Mutating a nanobody against a DUF4258 domain-containing protein

The target, a DUF4258 domain-containing protein from the DPANN group: MKIRRIIIEELAQEKILGHGLEIVEVENGMLFGNPKFLNDRYGRYLAITHHNRYITVVFEYINLDAHVITAYKSSDWQIILYKRK

The starting binder, a 124-residue nanobody: EVQLVESGGGLVRAGGSLRLSCAASLRYLSGYSYVVGWFRQDPGKEREFVAAIFSPGGETSYPDSVKGRFTISKDNARNAVYLQMNNLKPEDTAVYYCAVQLMDDDYSPEYDYWGQGTQVTVSS

Predicted starting complex, target first:
Amino acid sequence: MKIRRIIIEELAQEKILGHGLEIVEVENGMLFGNPKFLNDRYGRYLAITHHNRYITVVFEYINLDAHVITAYKSSDWQIILYKRK
Amino acid sequence: EVQLVESGGGLVRAGGSLRLSCAASLRYLSGYSYVVGWFRQDPGKEREFVAAIFSPGGETSYPDSVKGRFTISKDNARNAVYLQMNNLKPEDTAVYYCAVQLMDDDYSPEYDYWGQGTQVTVSS
């Protein structure tokens, strides 16, 4: 999956900050963390990635842009799945 | 509300096998992505992740301590999730719990629903 740019609007920023994450770590994780993508439902995706720590980003993929819905610290099953080759 | 009931625990010799079942009312999760996980816990210790299966994609995840010995699977027709445990070791002795993590709009790494647990005892 190619991502042209990361779009994080005010509501998503509030959710990310509420989970104790920084906006920049979500952006850098999506662009530079070599994310592993899983299909969610109804056009939503999960990106398991990292920037200093493992994070999971929930987003909609529209015209090569990732519209972020929220992000949180990855759970054990997500970290293990990411590390599996 | 999702209800989870574990069964299939018991006493087995080292090297033996058991299959745990998690009966789950998963139909109430129709329209959601979710994870069914297995955890285990000794008294006075922290709960340990054992296995997970993601729905709808079917991706599975195991820590190194059980990889190659344990297999999680889902049976949609029976609304059940199984943990096949092979080549059991005394270190696998614990209470085993199934749990569900719901992937809703407020996404969280927390598991929302837990079963009561089933005892697995592996003798030398």
């Amino acid at each position: 999956m190619k991502i042209r740019r990361i779009i994080i609007e005010e509501l998503a920023q509030e959710k990310i900050l509420g989970h104790g994450l920084e906006i920049v770590e979500v952006e850098n994780g999506m662009l530079f963390g070599n994310p592993k993508f899983l299909n969610d439902r109804y056009g939503r995706y999960l990106a398991i990635t990292h920037h200093n720590r493992y994070i999971t980003v929930v987003f909609e993929y529209i015209n090569l842009d990732a519209h972020v819905i929220t992000a949180y610290k990855s759970s054990d099953w997500q970290i293990i799945l990411y590390k599996r080759k | 509300e999702v209800q989870l009931v574990e069964s299939g625990g018991g006493l087995v010799r080292a090297g033996g096998s058991l299959r745990l079942s998690c009966a789950a009312s998963l139909r109430y999760l129709s329209g959601y992505s979710y994870v069914v996980g297995w955890f285990r816990q000794d008294p006075g210790k922290e709960r340990e992740f054992v296995a997970a299966i993601f729905s709808p994609g079917g991706e599975t995840s195991y820590p190194d301590s059980v990889k190659g010995r344990f297999t999680i699977s889902k049976d949609n027709a029976r609304n059940a999730v199984y943990l096949q445990m092979n080549n059991l070791k005394p270190e696998d002795t614990a209470v085993y719990y199934c749990a569900v993590q719901l992937m809703d709009d407020d996404y969280s790494p927390e598991y929302d629903y837990w079963g009561q647990g089933t005892q697995v005892t592996v003798s030398s």

The site spans the target's helix residues D76, W77, I80 and L81 and a strand surface that includes L38 to R41, R44, L46, V58, T70 and Y72. At the start, binder V35, F49, A52, F54, S61, Q101 and M103 gather around target W77. Binder Y107 lies on the strands, and both it and binder S33 hydrogen-bond to target D40.

Every structure and every effect on binding described here comes from computation, not experiment. Numbering is sequential along each chain rather than by an antibody scheme. Mutations are always in the binder, and each mutant is compared with the parent sequence, the best design so far.

True or false: compared with the parent sequence, M103F changes binding very little. Prediction: false; binding improves. In CDR3, methionine rests against target W77, while phenylalanine reaches target L46 as well. The broad ring probably fills this hydrophobic space better. Binder D105 loses its bonds to target K15 and R44, but binder Y107 gains a hydrogen bond to that arginine. M103F is carried forward.

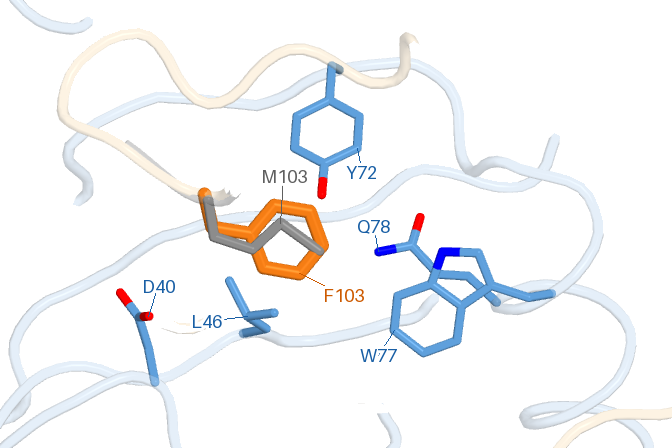
M103F, with the old side chain gray, the new one orange, and target D40, L46, Y72, W77 and Q78 blue. Each close-up shows one of several predicted models, with close polar atoms joined by dashes; some don't hold up in repeat predictions, and the text doesn't count them.

Summarise the binding consequence of Y107R. Prediction: reduced binding. The CDR3 tyrosine hydrogen-bonds to target D40, R41 and R44 and lies against L46, V58, T70 and Y72. Arginine only grazes target H19, and a restored salt bridge from binder D105 to target R44 apparently cannot make up the loss. The parent sequence stays.

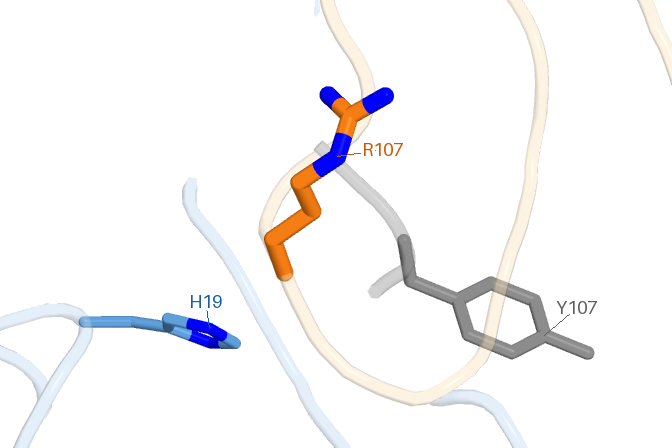
Y107R near target H19, with the old binder laid onto the new pose.

Would you expect Y107G to loosen the binder's hold on the target? Prediction: yes, it loosens greatly. Glycine makes a backbone hydrogen bond to target H19, but has no side chain to cover the strands or reach their charged residues, which likely explains the drop. Y107 is retained.

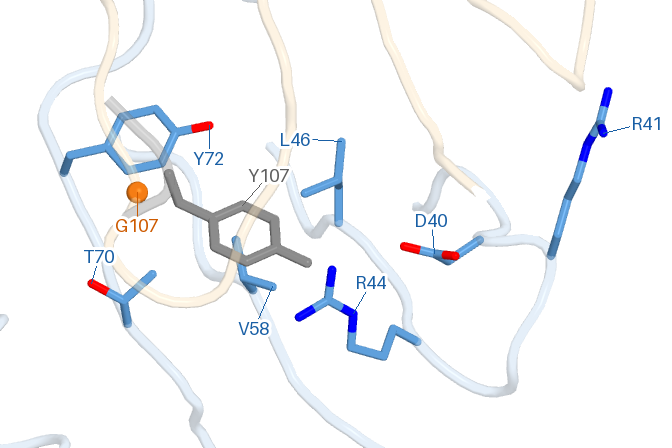
Y107G with target D40, R41, R44, L46, V58, T70 and Y72.

Which better describes D104E+Y111L: a stronger binder than the parent sequence, or a weaker one? Prediction: a much weaker one. In the parent's CDR3, D104 only brushes target R41, and Y111 only brushes target W77. The mutant cannot be placed reliably on the target, and such faint contacts do not explain why. Neither mutation is kept.

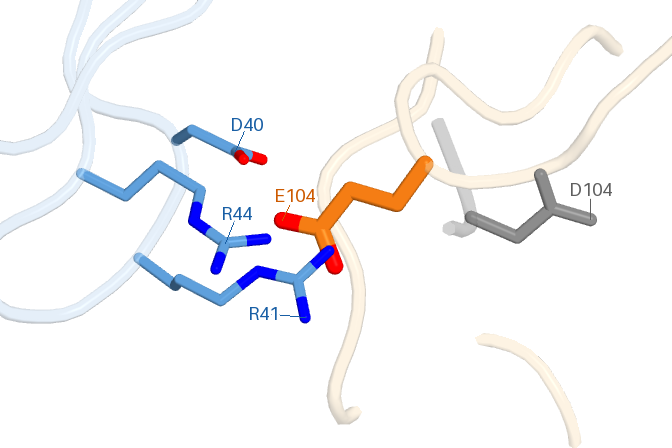
D104E near target D40, R41 and R44, with the mutant laid onto the parent's pose.

Does V35G make this nanobody a weaker binder? Prediction: yes, far weaker. The CDR1 valine sits against target W77, which glycine scarcely reaches. The binder shifts, bringing its F39 onto that tryptophan while its S33 loses hold of target D40. Valine may seat the indole ring so that the rest of the interface lines up, and it stays.

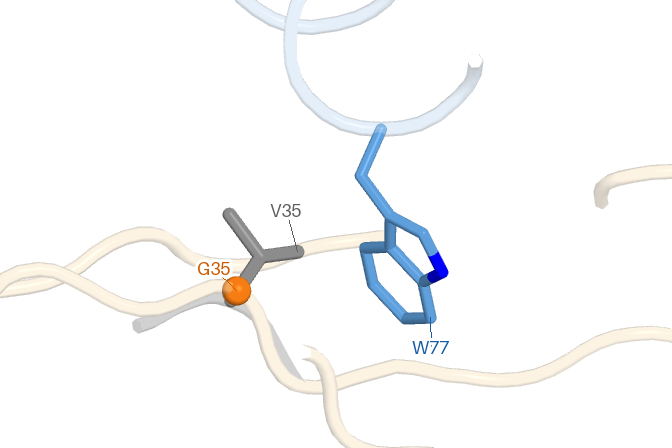
V35G beside target W77, with the old binder laid onto the new pose.

True or false: F54Y+P56G changes binding very little. Prediction: false; binding improves. In CDR2, tyrosine keeps the ring contacts with target L38, L46 and W77 and adds a hydrogen bond to the backbone of target N39. Position 56 is at the margin of the interface before and after. Binder Q101 and P109 also gain hydrogen bonds to target S75. The new hydroxyl plausibly helps, though the mutations are not tested separately. Both are carried forward.

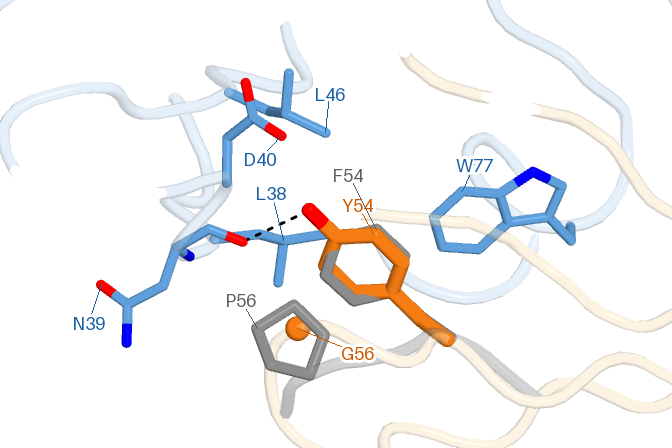
F54Y+P56G with target L38, N39, D40, L46 and W77.

Summarise the effect of S33T+Y111G on binding. Prediction: greatly reduced binding. S33 in CDR1 hydrogen-bonds to the side chain and backbone of target D40, while binder Y111 skims target W77. Neither replacement holds a lasting contact, and the binder moves, taking its F49 off target D76 and W77. Threonine's extra methyl may fit poorly, or glycine may slacken CDR3. The pair is dropped.

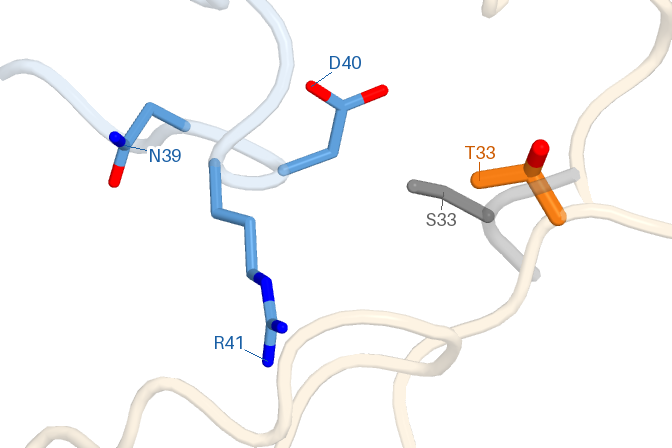
S33T with target N39, D40 and R41.

Would you expect F103L+D104W to loosen the hold on the target? Prediction: yes, considerably. Leucine keeps the contact with target W77 but not L46, and tryptophan finds no stable partner. Hydrogen bonds from binder Q101 to target S75 and from binder Y107 to target D40 also disappear. Either mutation could be disturbing CDR3, and neither is kept.

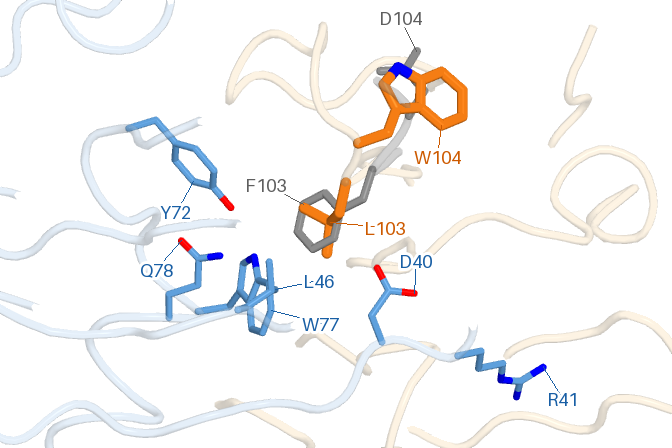
F103L+D104W with target D40, R41, L46, Y72, W77 and Q78.

Is Y32R+P109G a stronger binder than the parent sequence, or a weaker one? Prediction: a much weaker one. Y32 in CDR1 leans on target R41, whereas arginine makes no lasting contact, perhaps because like charges repel. Glycine at CDR3 position 109 keeps the backbone hydrogen bond to target S75 but gives up proline's contact with target Y72. Binder Y107 also loses its bonds to target R41 and R44. The parent sequence stands.

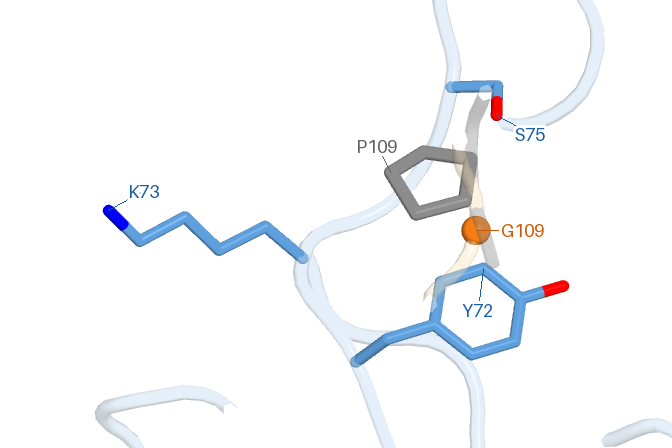
P109G with target Y72, K73 and S75.

Does V35I+A52I weaken binding? Prediction: yes, by a wide margin. Both positions, in CDR1 and CDR2, still meet target W77. Some contacts form elsewhere, but binder Y32 leaves target R41 and binder S33 loses part of its grip on target D40. The extra bulk may crowd the tryptophan and displace CDR1. The smaller residues stay.

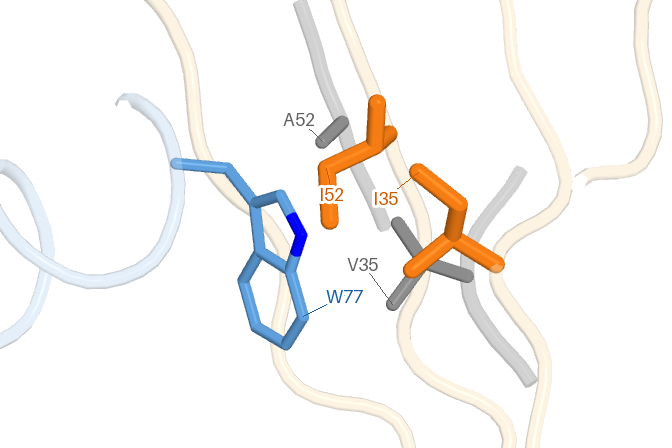
V35I+A52I beside target W77.

True or false: V35G+Y54F changes binding very little. Prediction: false; binding deteriorates sharply. The mutant lacks both the valine that supports target W77 and the hydroxyl that bonds to the backbone of target N39, and it yields no trustworthy model of the complex. V35G alone is already very damaging in an earlier parent, so the share due to Y54F is unknown. Both are discarded.

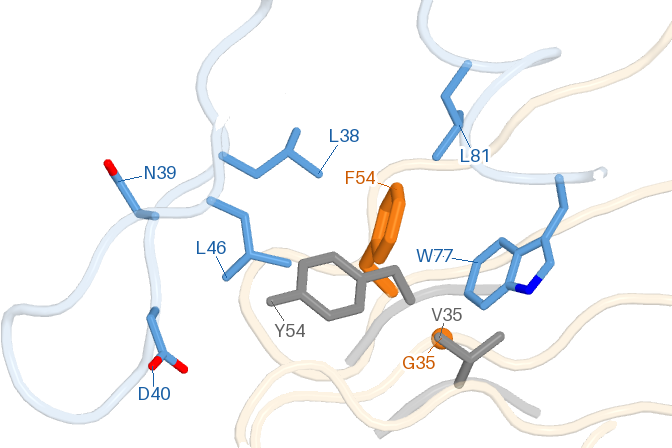
V35G+Y54F with target L38, N39, D40, L46, W77 and L81.

Summarise the binding consequence of G56I+P109G. Prediction: enhanced binding. Isoleucine settles against target N39 and D40, where glycine offers almost no surface. Binder G109 loses proline's packing but preserves the backbone bond to target S75. New hydrogen bonds join binder G31, Y54 and F103 to target Y42, D40 and R41 respectively, while binder S33 gives up some contact with target D40. P109G is evidently tolerable in this pairing, though neither mutation can claim the gain alone. Both are carried forward.

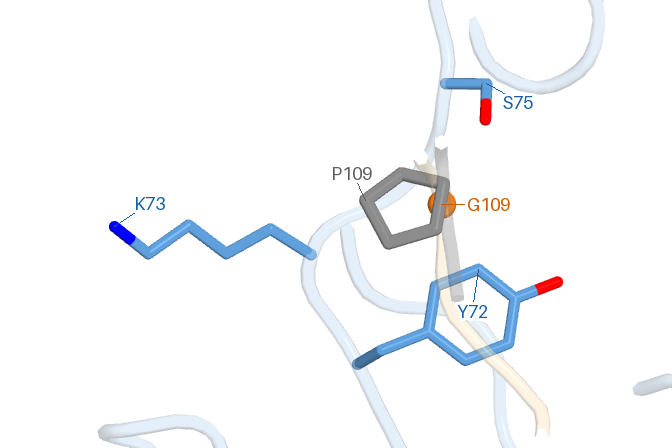
P109G beside target Y72, K73 and S75.

Would you expect S61N+D104E to loosen the binder's hold? Prediction: yes, severely. S61 in CDR2 nestles against target W77 and hydrogen-bonds to its backbone, while binder D104 is only just in reach of target R41. No reliable bound arrangement emerges for the mutant. Asparagine may be too large here, but D104E+Y111L behaves similarly, so the glutamate is also suspect. Neither is kept.

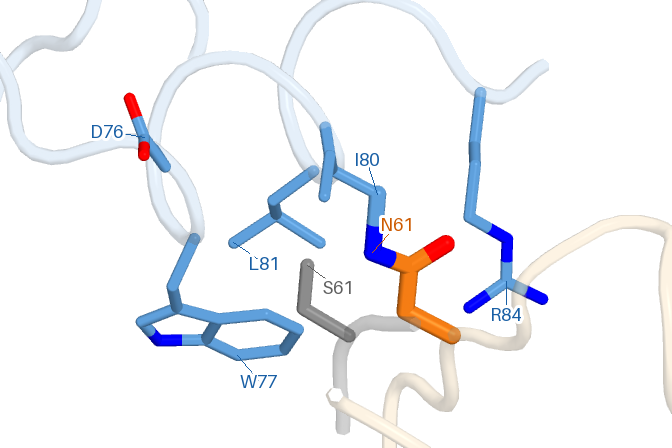
S61N with target D76, W77, I80, L81 and R84.

Which better describes Y32R+I56P: stronger than the parent sequence, or weaker? Prediction: much weaker. Arginine loses the now faint contact of binder Y32 with target R41, and proline merely skims target N39 and D40. The hydrogen bonds recently gained by binder G31, Y54 and F103 vanish. Charge repulsion and poorer packing could both contribute. The parent sequence stays.

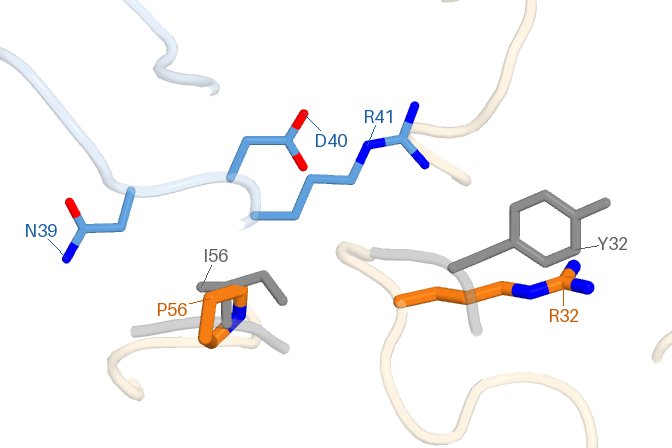
Y32R+I56P with target N39, D40 and R41.

Does V35F make the nanobody a weaker binder? Prediction: yes, far weaker. With phenylalanine replacing the valine next to target W77, the binder cannot be positioned with any certainty. Since glycine also fares badly, this space seems to need a side chain of closely matched size. V35 remains.

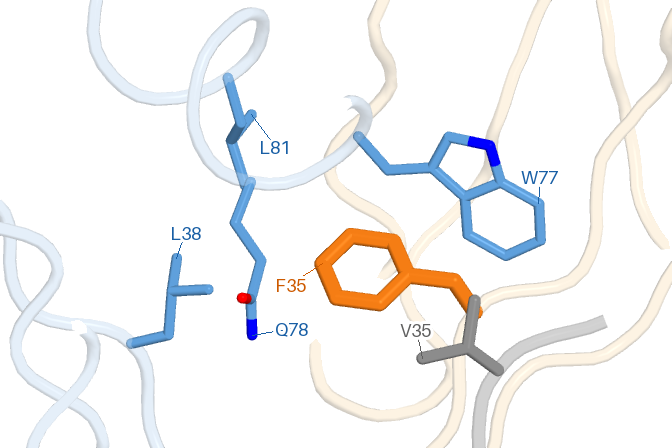
V35F with target L38, W77, Q78 and L81.

True or false: V35A+I56P changes binding very little. Prediction: false; binding deteriorates greatly. Alanine still touches target W77, and proline meets target N39 but no longer D40. Binder Y54 and Y107 both lose their hydrogen bonds to that aspartate, which probably outweighs the contacts gained elsewhere. Either mutation may be responsible, and both are dropped.

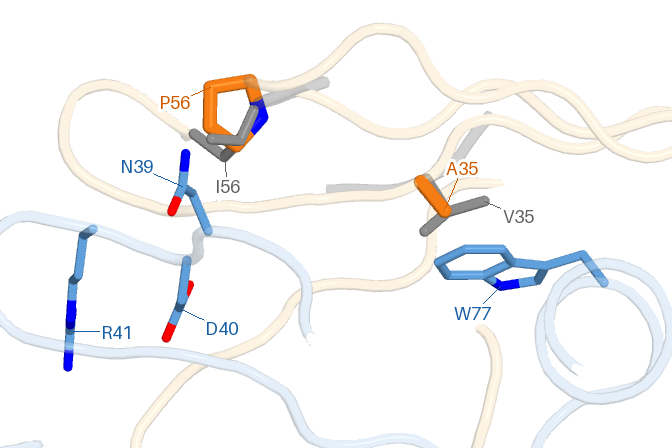
V35A+I56P with target N39, D40, R41 and W77.

Summarise the effect of Y107F on binding. Prediction: greatly reduced binding. The parent's tyrosine lies against target V58, T70 and Y72 and hydrogen-bonds to target D40 and R44. Phenylalanine lacks only the hydroxyl, yet no dependable complex is found. This suggests that the polar bonds are needed to anchor the ring. Y107 stays.

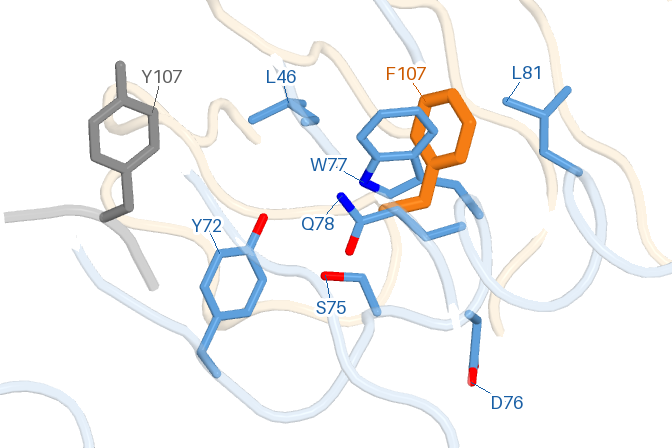
Y107F with target L46, Y72, S75 and W77 among the residues drawn, the mutant laid onto the parent's pose.

Would you expect Y54H+Y107I to loosen the hold on the target? Prediction: yes, drastically. In the parent, both tyrosines combine hydrophobic contact with hydrogen bonding to target D40. Histidine has a shorter reach and isoleucine has no polar tip, so both roles may suffer, although the mutant's placement is too uncertain to show this. Neither mutation is kept.

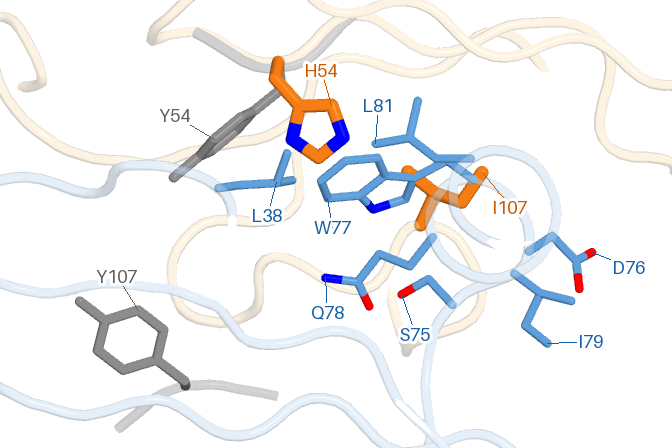
Y54H+Y107I with target L38, S75, W77 and L81 among the residues drawn, the mutant laid onto the parent's pose.

The best design carries F54Y+P56I+M103F+P109G and is predicted to bind far better than the start, with a confidently modelled interface: EVQLVESGGGLVRAGGSLRLSCAASLRYLSGYSYVVGWFRQDPGKEREFVAAIYSIGGETSYPDSVKGRFTISKDNARNAVYLQMNNLKPEDTAVYYCAVQLFDDDYSGEYDYWGQGTQVTVSS

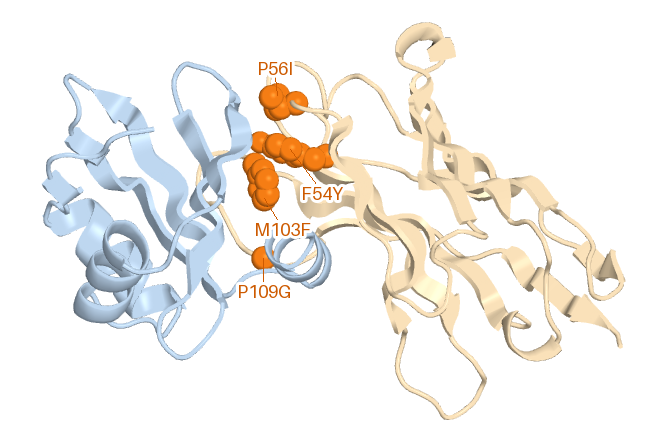
The whole final complex, with the target pale blue, the binder pale orange and the side chains that differ from the start as orange spheres.

The predictions favor a binder that fits closely around target W77. Binder V35, A52 and framework F49 supply nonpolar surface there, while S61 and Q101 supply hydrogen bonds. The evidence is clearest at position 35, where valine is strongly preferred to both glycine and phenylalanine. At binder position 103, phenylalanine outperforms methionine, although its main contact in the final model is a backbone hydrogen bond to target R41.

On the strands around target D40, the predictions favor aromatic rings with polar tips. Binder position 107 needs tyrosine, with even phenylalanine falling far short. Binder Y54 offers similar chemistry, supported by a small hydrogen-bonding S33 and a branched hydrophobic I56, though these preferences rest on paired mutations. Binder position 109 reaches target S75 through its backbone, with either proline or glycine.

The changes to avoid, on these predictions, are replacing binder Y107 and resizing the small side chains around target W77. Arginine at binder position 32, a return to proline at 56, and substitutions at D104 or Y111 also call for caution: each appears only in pairs, but every such pair is predicted to bind much more weakly.